# Shaping an antibody against a DUF2188 protein

The target, a DUF2188 domain-containing protein from Amycolatopsis, offers this antibody Fv a surface of beta strands bordered by charged loops. All structures and changes in binding described here come from computation, not laboratory measurement.

Target: MAEGDVQTFYSERDGKWKNQVEGRKRASSTSDTKAEAQQAGRELAKNRGVTHVVRKKDGEIAETHDYS

Starting design: VH: EVQLVESGGGLVQPGGSLRLSCAASGFIVSKFILDWVRQAPGKGLEWVADVEPLLNSEIYNQRFKGRFTLSVDRSKNTLYLQMNSLRAEDTAVYYCARKIFSNGAMDYWGQGTLVTVSS VL: DIQMTQSPSSLSASVGDRVTITCKASQDIDEYLAWYQQKPGKAPKLLIYSADLLATGVPSRFSGSGSGTDFTLTISSLQPEDFATYYCQQADDTSTTFGQGTKVEIK

Predicted starting complex, target first:
């Protein structure tokens, strides 16, 4: 996982879907649904020119998209 | 049902090599973070390394850097730990575990495989 | 590496007692702390993740608290099956670190 890549994942602690930039501790965005978080994460990754990783609730990688 | 089964432990002489296997079922190994954790007899838990194969991410405890190498065979859904230049202090039970991405906890563990490094 | 220090190293208690185990991190790890139970000859079992969230199937007598550097595992009413060694684990760094363990013996 390269620094700067975007991950879309579920936080059971917060009950929210999150987008996080690899190398940062705080989420860039949170959403109630996977679809909303995934769309926001895709736009973030596209704007940054990095890879977007989308995870299922159990942590399984569901999708990866390289926008570099 | 998620299961992890370690194998390949045994008796080996100092300076020798051994390859441990962690066969997974109920999930696709390459899409998760998997860890090796060891425990010397009568001692605590010590993290060895983790890997997320699909993302080409391998992180090692620096104590084992250069001696231990992770690999994955996707066709067998199996994680390996190649251990080289073994020493008496490497004697331990070696566990395979699955790490949860969002919180870093290990919710599934194998039964462990014993490695004994002795003359 | 982040060092994790558990206290006490061991303790003896009676069935029904409230047992408290602490774990201190050498630096701020926010809530990224897990607790494990390990019985002799068995693999560790996840009890608590994210400092205070109970893992699936873990009895409610187990609870966790803390954030930052100081964390606590509490067993509200010790049962005979709770005889075990307990480990904390930090998950805030790319490397992973366990505490040295706390052995709980039942009188």
């Amino acid at each position: 996982m390269a620094e700067g890549d975007v991950q879309t994942f579920y936080s059971e602690r917060d009950g929210k879907w999150k987008n996080q930039v690899e190398g940062r501790k705080r989420a860039s965005s949170t959403s109630d649904t996977k679809a909303e978080a995934q769309q926001a994460g895709r736009e973030l990754a596209k704007n940054r020119g990095v890879t977007h990783v989308v995870r299922k609730k159990d942590g399984e990688i569901a999708e990866t998209h390289d926008y570099s | 049902e998620v299961q992890l089964v370690e194998s390949g432990g045994g008796l080996v002489q100092p300076g020798g090599s051994l390859r441990l296997s962690c066969a997974a079922s109920g999930f696709i190994v390459s899409k998760f973070i998997l860890d090796w954790v060891r425990q010397a007899p009568g001692k605590g838990l010590e993290w060895v390394a983790d890997v997320e194969p699909l993302l080409n991410s391998e992180i090692y405890n620096q104590r084992f850097k250069g001696r231990f190498t992770l690999s994955v065979d996707r066709s067998k859904n199996t994680l390996y730990l190649q251990m080289n230049s073994l020493r008496a202090e490497d004697t331990a039970v070696y566990y395979c575990a699955r790490k949860i991405f969002s919180n870093g906890a290990m919710d599934y563990w194998g039964q462990g495989t014993l490695v004994t490094v002795s003359s | 590496d982040i060092q994790m220090t558990q206290s006490p190293s061991s303790l003896s208690a009676s069935v029904g007692d409230r047992v408290t185990i602490t774990c201190k991190a050498s630096q701020d790890i926010d809530e990224y702390l897990a607790w494990y139970q390990q019985k002799p000859g068995k693999a560790p079992k996840l009890l608590i993740y994210s400092a205070d969230l109970l893992a699936t199937g873990v009895p409610s007598r187990f609870s966790g608290s803390g954030s930052g550097t100081d964390f606590t595992l509490t067993i509200s009413s010790l049962q005979p099956e709770d005889f075990a060694t307990y480990y904390c684990q930090q998950a805030d760094d790319t490397s992973t670190t366990f505490g040295q363990g706390t052995k709980v013996e039942i009188k």

Binder residues are marked HC (heavy chain) or LC (light chain), and unmarked residues belong to the target. Numbering runs sequentially along each chain. Each trial is compared with the working design, the best so far.

## The heavy-chain loops

In the starting design, HC Phe32 rests against Asp58, Gly59 and Glu60. Does tryptophan in its place make a stronger binder?

Prediction: Yes, stronger, and the change is kept. Tryptophan lies against Asp58 and Glu60 and hydrogen-bonds to Glu60. A broader ring with an NH donor probably suits this acidic loop.

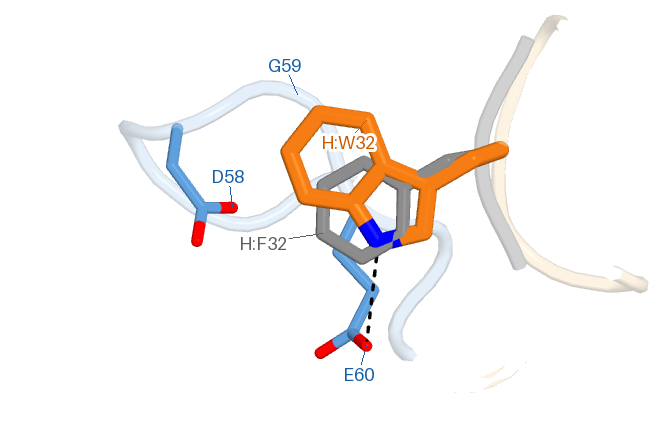
Tryptophan in place of HC Phe32 beside Asp58, Gly59 and Glu60, with the old side chain gray, the new orange and the target blue. In every panel, a dashed line is a polar contact in that particular model; the text follows the consensus of the predictions, so the two can differ.

HC Ile100 only grazes Asp58. Is a variant with histidine there at least as good as the working design?

Prediction: No, it falls short. Histidine meets Asp58 and hydrogen-bonds to its backbone, so the contacts do not explain the loss.

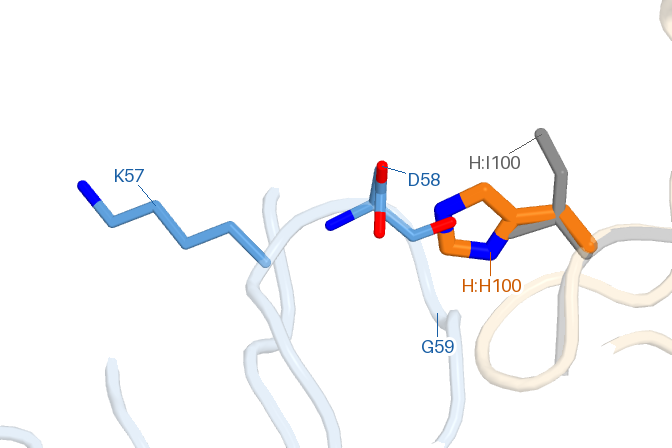
Histidine in place of HC Ile100, near Lys57, Asp58 and Gly59.

HC Leu55 nestles among Met1, Val53 and Ile61, with a backbone-to-backbone hydrogen bond to Met1. What is the likely effect of phenylalanine here?

Prediction: Likely a large loss in binding. The ring keeps those neighbours, but the hydrogen bond disappears and HC Glu52 loses contact with Ile61. This hydrophobic patch seems to fit leucine better than a bulky, rigid ring.

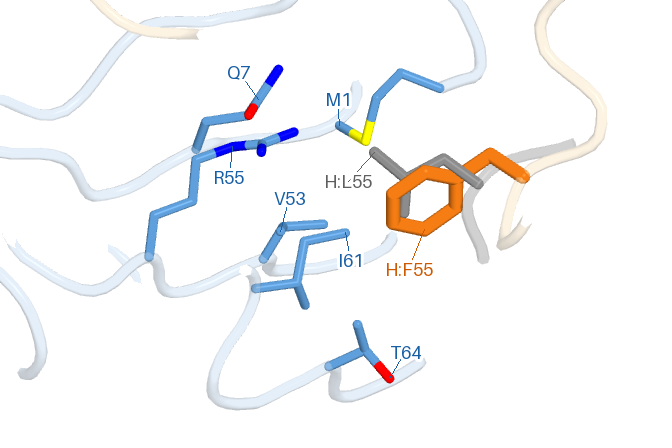
Phenylalanine in place of HC Leu55, near Met1, Val53 and Ile61.

HC Phe101 lies across Gln7, Phe9 and Arg55 on the strands. Is leucine in its place enhancing, neutral or detrimental for affinity?

Prediction: Strongly detrimental. The variant cannot be placed reliably on the target, so its contacts are unknown. A flat aromatic face may be needed to cover these residues.

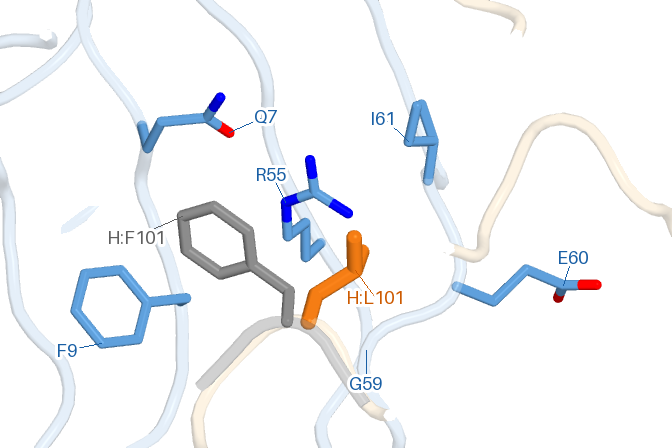
Leucine in place of HC Phe101, overlaid on the earlier design's pose near Gln7, Phe9 and Arg55.

HC Leu54 leans on Ile61. How would serine there alter the interaction?

Prediction: It would weaken it. Serine scarcely reaches Ile61, and although HC Lys31 gains contact there, that apparently cannot replace leucine's hydrophobic cover.

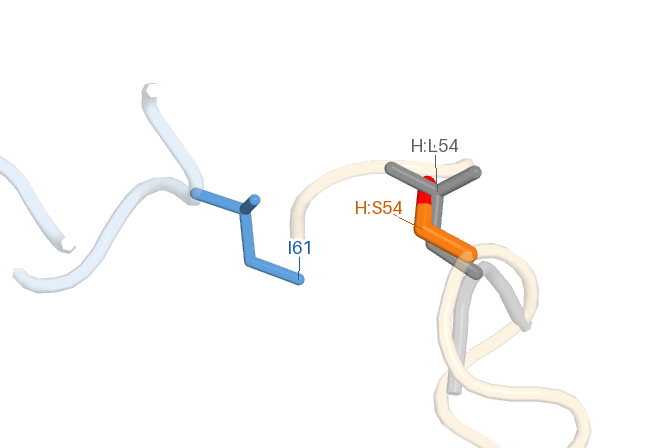
Serine in place of HC Leu54, beside Ile61.

HC Ser30 has no stable target contact, while HC Trp32 touches Asp58 and hydrogen-bonds to Glu60. How does proline in place of the serine, with phenylalanine in place of the tryptophan, change affinity?

Prediction: Probably lowers it. Proline makes no lasting contact either. Phenylalanine touches both acidic residues without the hydrogen bond, while HC Lys31 gains a salt bridge to Glu60. The first trial suggests that losing tryptophan is costly, but proline's share is unknown.

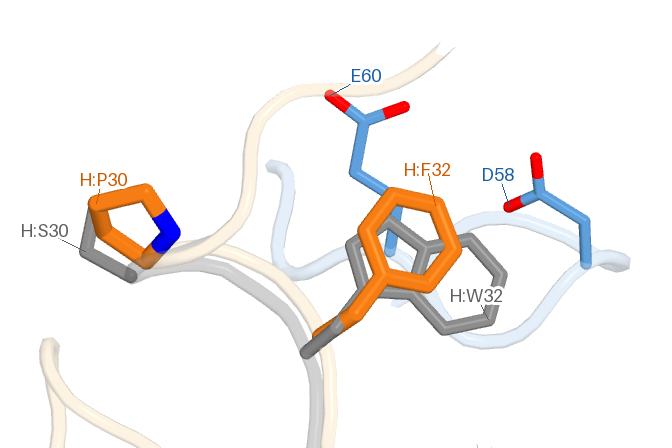
Proline and phenylalanine in place of HC Ser30 and HC Trp32, with Asp58 and Glu60.

## Around Glu12, Arg13 and Lys25

The framework residue LC Tyr49 touches and hydrogen-bonds to Glu12. Does arginine in its place give a stronger binder?

Prediction: No, about equivalent, so tyrosine stays. Arginine forms a salt bridge with Glu12, but LC Asp92 loses its own with Lys25. The two effects may cancel.

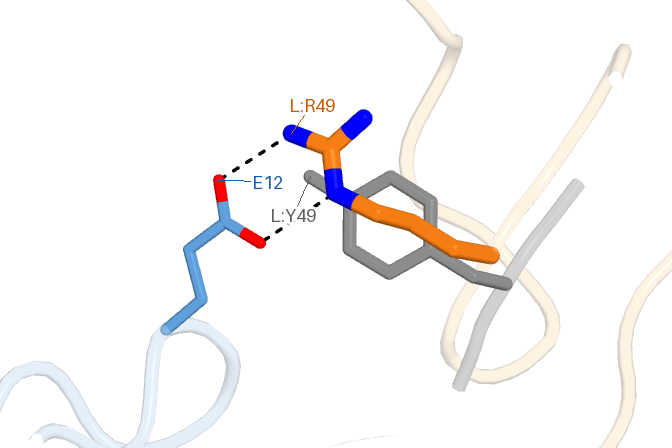
Arginine in place of LC Tyr49, beside Glu12.

LC Glu31 and LC Leu53 both rest against Arg13. With tyrosine and methionine in their respective places, does the variant at least match the working design?

Prediction: Yes, and surpasses it, so both changes carry forward. Both residues still meet Arg13, while tyrosine adds a hydrogen bond to Asp14 and methionine reaches Glu12. Wider coverage of this loop probably helps, though the trial cannot divide the credit.

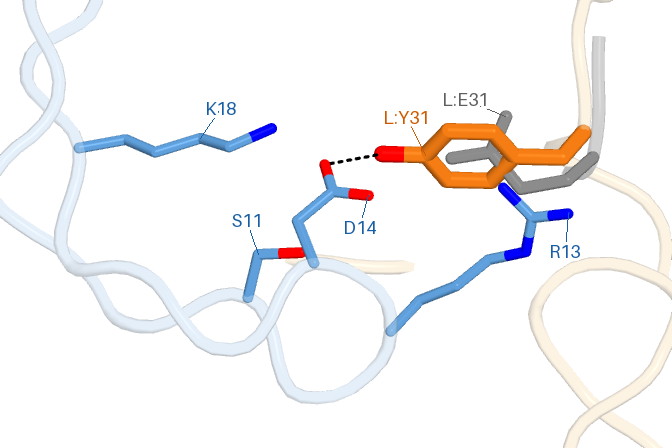
Tyrosine in place of LC Glu31, near Arg13 and Asp14.

HC Met106 has no consistent target contact, and LC Asp92 forms a salt bridge with Lys25. What is the likely effect of leucine in place of the methionine and tyrosine in place of the aspartate?

Prediction: Likely no real change, and neither is kept. Leucine remains unengaged. Tyrosine lies against Lys25 and makes a backbone hydrogen bond with it, perhaps compensating for the lost charge pair.

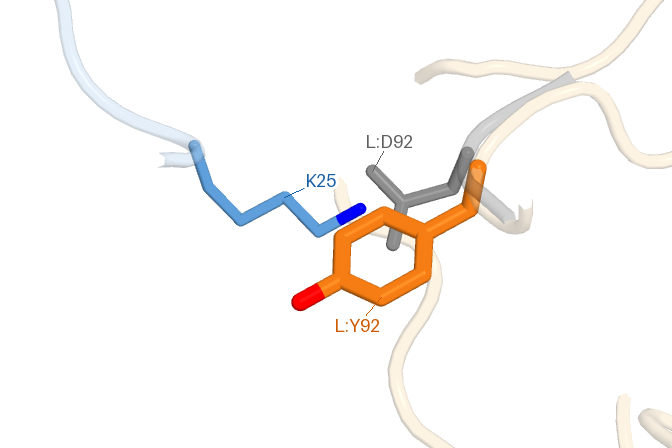
Tyrosine in place of LC Asp92, beside Lys25.

HC Ile59 lacks a regular target partner, whereas LC Tyr31 engages Arg13 and Asp14. Are leucine and glutamine in their respective places enhancing, neutral or detrimental together?

Prediction: Detrimental. Leucine finds no partner, and glutamine keeps Arg13 but loses the Asp14 hydrogen bond. That loss is a plausible cause, though neither change is tested alone.

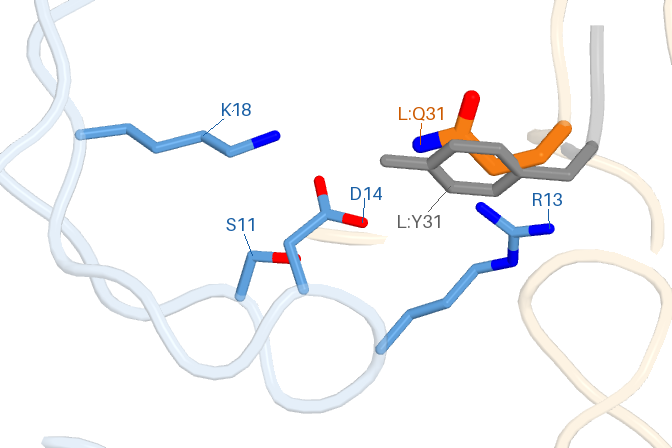
Glutamine in place of LC Tyr31, near Arg13 and Asp14.

## Beside Asp58

HC Ile100 still just brushes Asp58. With the light chain now altered, how would histidine in its place affect the interaction?

Prediction: It would weaken it again. Histidine makes the same contact and hydrogen bond to the Asp58 backbone. Possibly these do not repay the cost of stripping water from a polar ring.

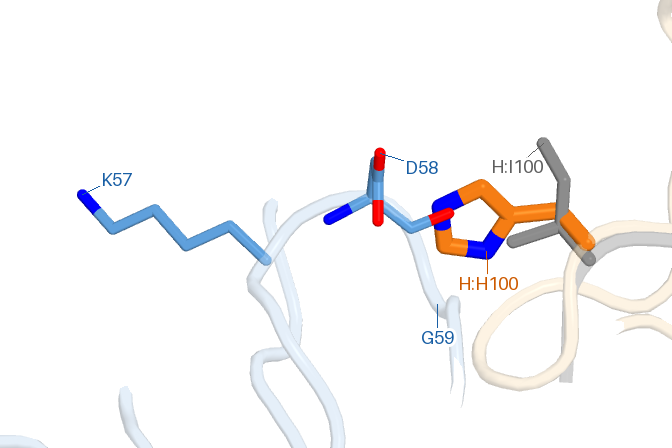
Histidine in place of HC Ile100, beside Asp58 and its neighbours.

## The light-chain loops

LC Asp28 skims Lys25, and LC Asp52 forms a salt bridge with Arg13. How do asparagine and tryptophan in their respective places change affinity?

Prediction: They probably lower it sharply. Asparagine still skims Lys25, and tryptophan meets Arg13 without pairing its charge. Hydrogen bonds from LC Tyr31 to Asp14 and LC Ser50 to Arg13 vanish, as does the contact of HC Ser57 with Met1. Trading charge for bulk may unsettle the loop, but asparagine could contribute too.

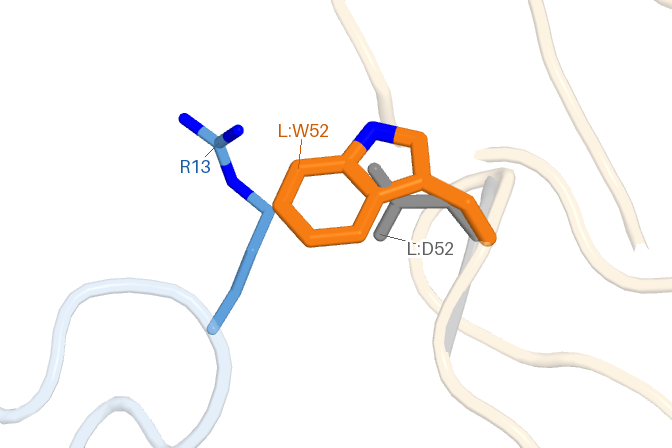
Tryptophan in place of LC Asp52, beside Arg13.

LC Ser50 sits against Arg13 and shares a backbone hydrogen bond with it. Is a variant with methionine there a stronger binder?

Prediction: No, weaker. Both interactions survive, but LC Tyr31 loses its bond to Asp14. The longer side chain may crowd its neighbours.

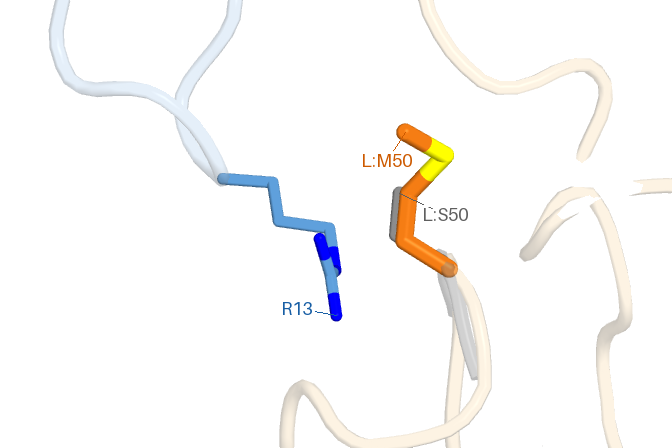
Methionine in place of LC Ser50, beside Arg13.

Now consider asparagine in place of LC Ser50, at the same contact with Arg13. Is this variant at least as good as the working design?

Prediction: No, it falls short. The Arg13 interactions persist and LC Tyr49 gains contact with Glu12, leaving the loss unexplained. Both replacements are larger than serine, which suggests limited room.

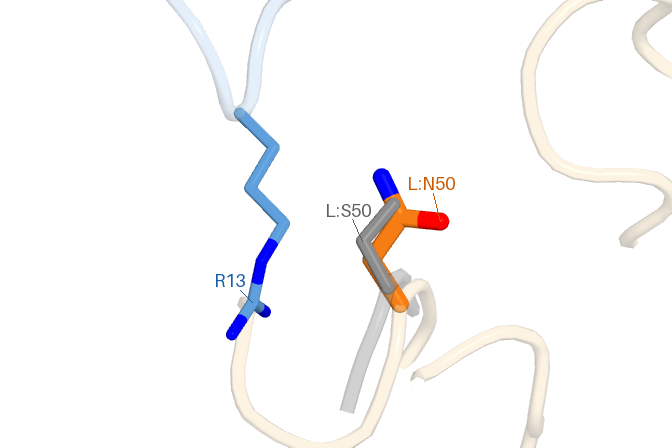
Asparagine in place of LC Ser50, beside Arg13.

LC Tyr31 lies against Arg13 and hydrogen-bonds to Asp14. What is the likely effect of aspartate in its place?

Prediction: Likely a loss in binding. Aspartate forms a salt bridge with Arg13, but the Asp14 bond goes and LC Met53 loses Glu12. This single change suggests that tyrosine's ring and reach are worth more here than a complementary charge.

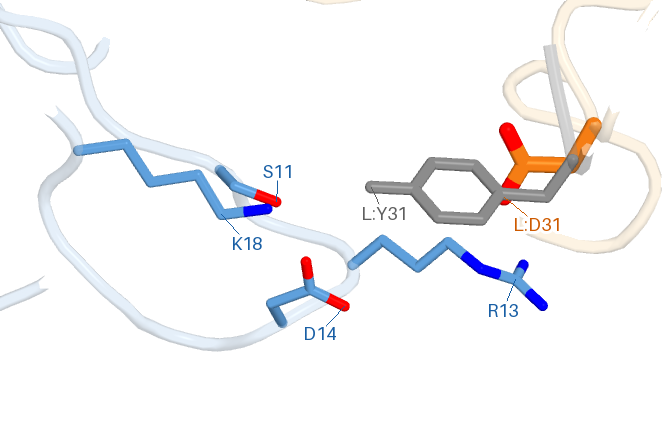
Aspartate in place of LC Tyr31, near Arg13 and Asp14.

Take alanine in place of LC Tyr31, which spans Arg13 and Asp14, with asparagine in place of LC Asp92, the partner of Lys25. Is the pair enhancing, neutral or detrimental?

Prediction: Detrimental. Alanine touches only Arg13, and asparagine hardly meets Lys25. LC Met53 loses Arg13, while LC Tyr49 gains contact with Glu12. The missing hydrogen bond and salt bridge may both matter.

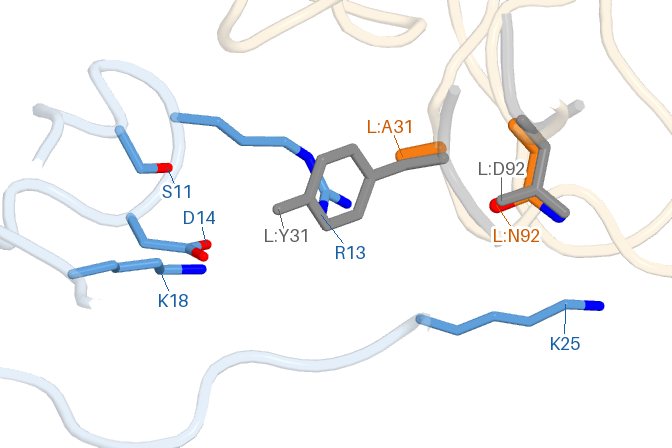
Alanine and asparagine in place of LC Tyr31 and LC Asp92, with Arg13, Asp14 and Lys25.

## Beside Arg55

HC Glu52 forms a salt bridge with Arg55 and rests on Ile61. How would serine in its place alter the interaction?

Prediction: It would strengthen it, and the change is kept. Serine only brushes both residues, so the contacts do not explain the gain. Perhaps holding a charge beside the hydrophobic patch costs more than the salt bridge returns.

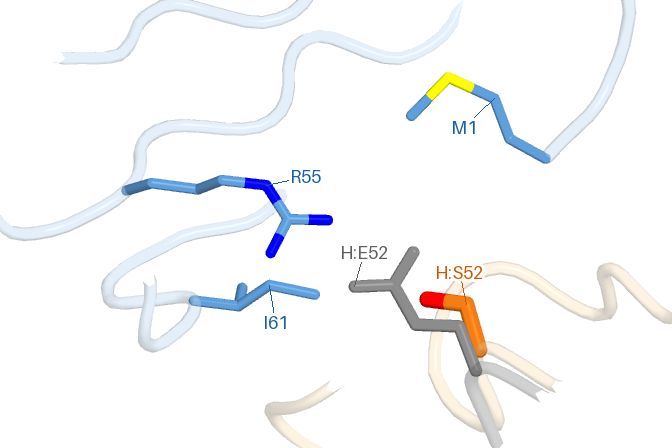
Serine in place of HC Glu52, near Met1, Arg55 and Ile61.

## The whole interface

The best design carries HC Trp32, HC Ser52, LC Tyr31 and LC Met53. It is predicted to bind far better than the start, with a confidently modelled interface.

Final design: VH: EVQLVESGGGLVQPGGSLRLSCAASGFIVSKWILDWVRQAPGKGLEWVADVSPLLNSEIYNQRFKGRFTLSVDRSKNTLYLQMNSLRAEDTAVYYCARKIFSNGAMDYWGQGTLVTVSS VL: DIQMTQSPSSLSASVGDRVTITCKASQDIDYYLAWYQQKPGKAPKLLIYSADMLATGVPSRFSGSGSGTDFTLTISSLQPEDFATYYCQQADDTSTTFGQGTKVEIK

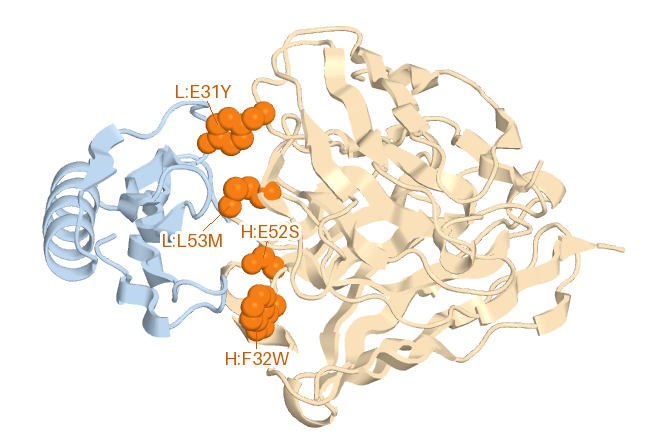
The final complex, with the target pale blue, the binder pale orange and the changed side chains as orange spheres.

On and beside the strands, the predictions favor well-fitted hydrophobic side chains: aromatic HC Phe101 over Gln7, Phe9 and Arg55, and leucines at HC 54 and 55 against Ile61. At the acidic loop they favor tryptophan at HC 32, although its Glu60 hydrogen bond is absent from the final model.

Around Arg13, they favor tyrosine at LC 31 and a small serine at LC 50. Acidic LC Asp52 and flexible LC Met53 also appear suitable, on evidence from paired changes only. LC 49 and LC 92 seem more tolerant.

The predictions argue against a bulky ring at HC 55, smaller side chains at HC 54 or 101, histidine at HC 100 and added bulk at LC 50. They also caution against choosing a residue for its salt bridge alone, since serine outperforms glutamate at HC 52 and tyrosine outperforms aspartate at LC 31.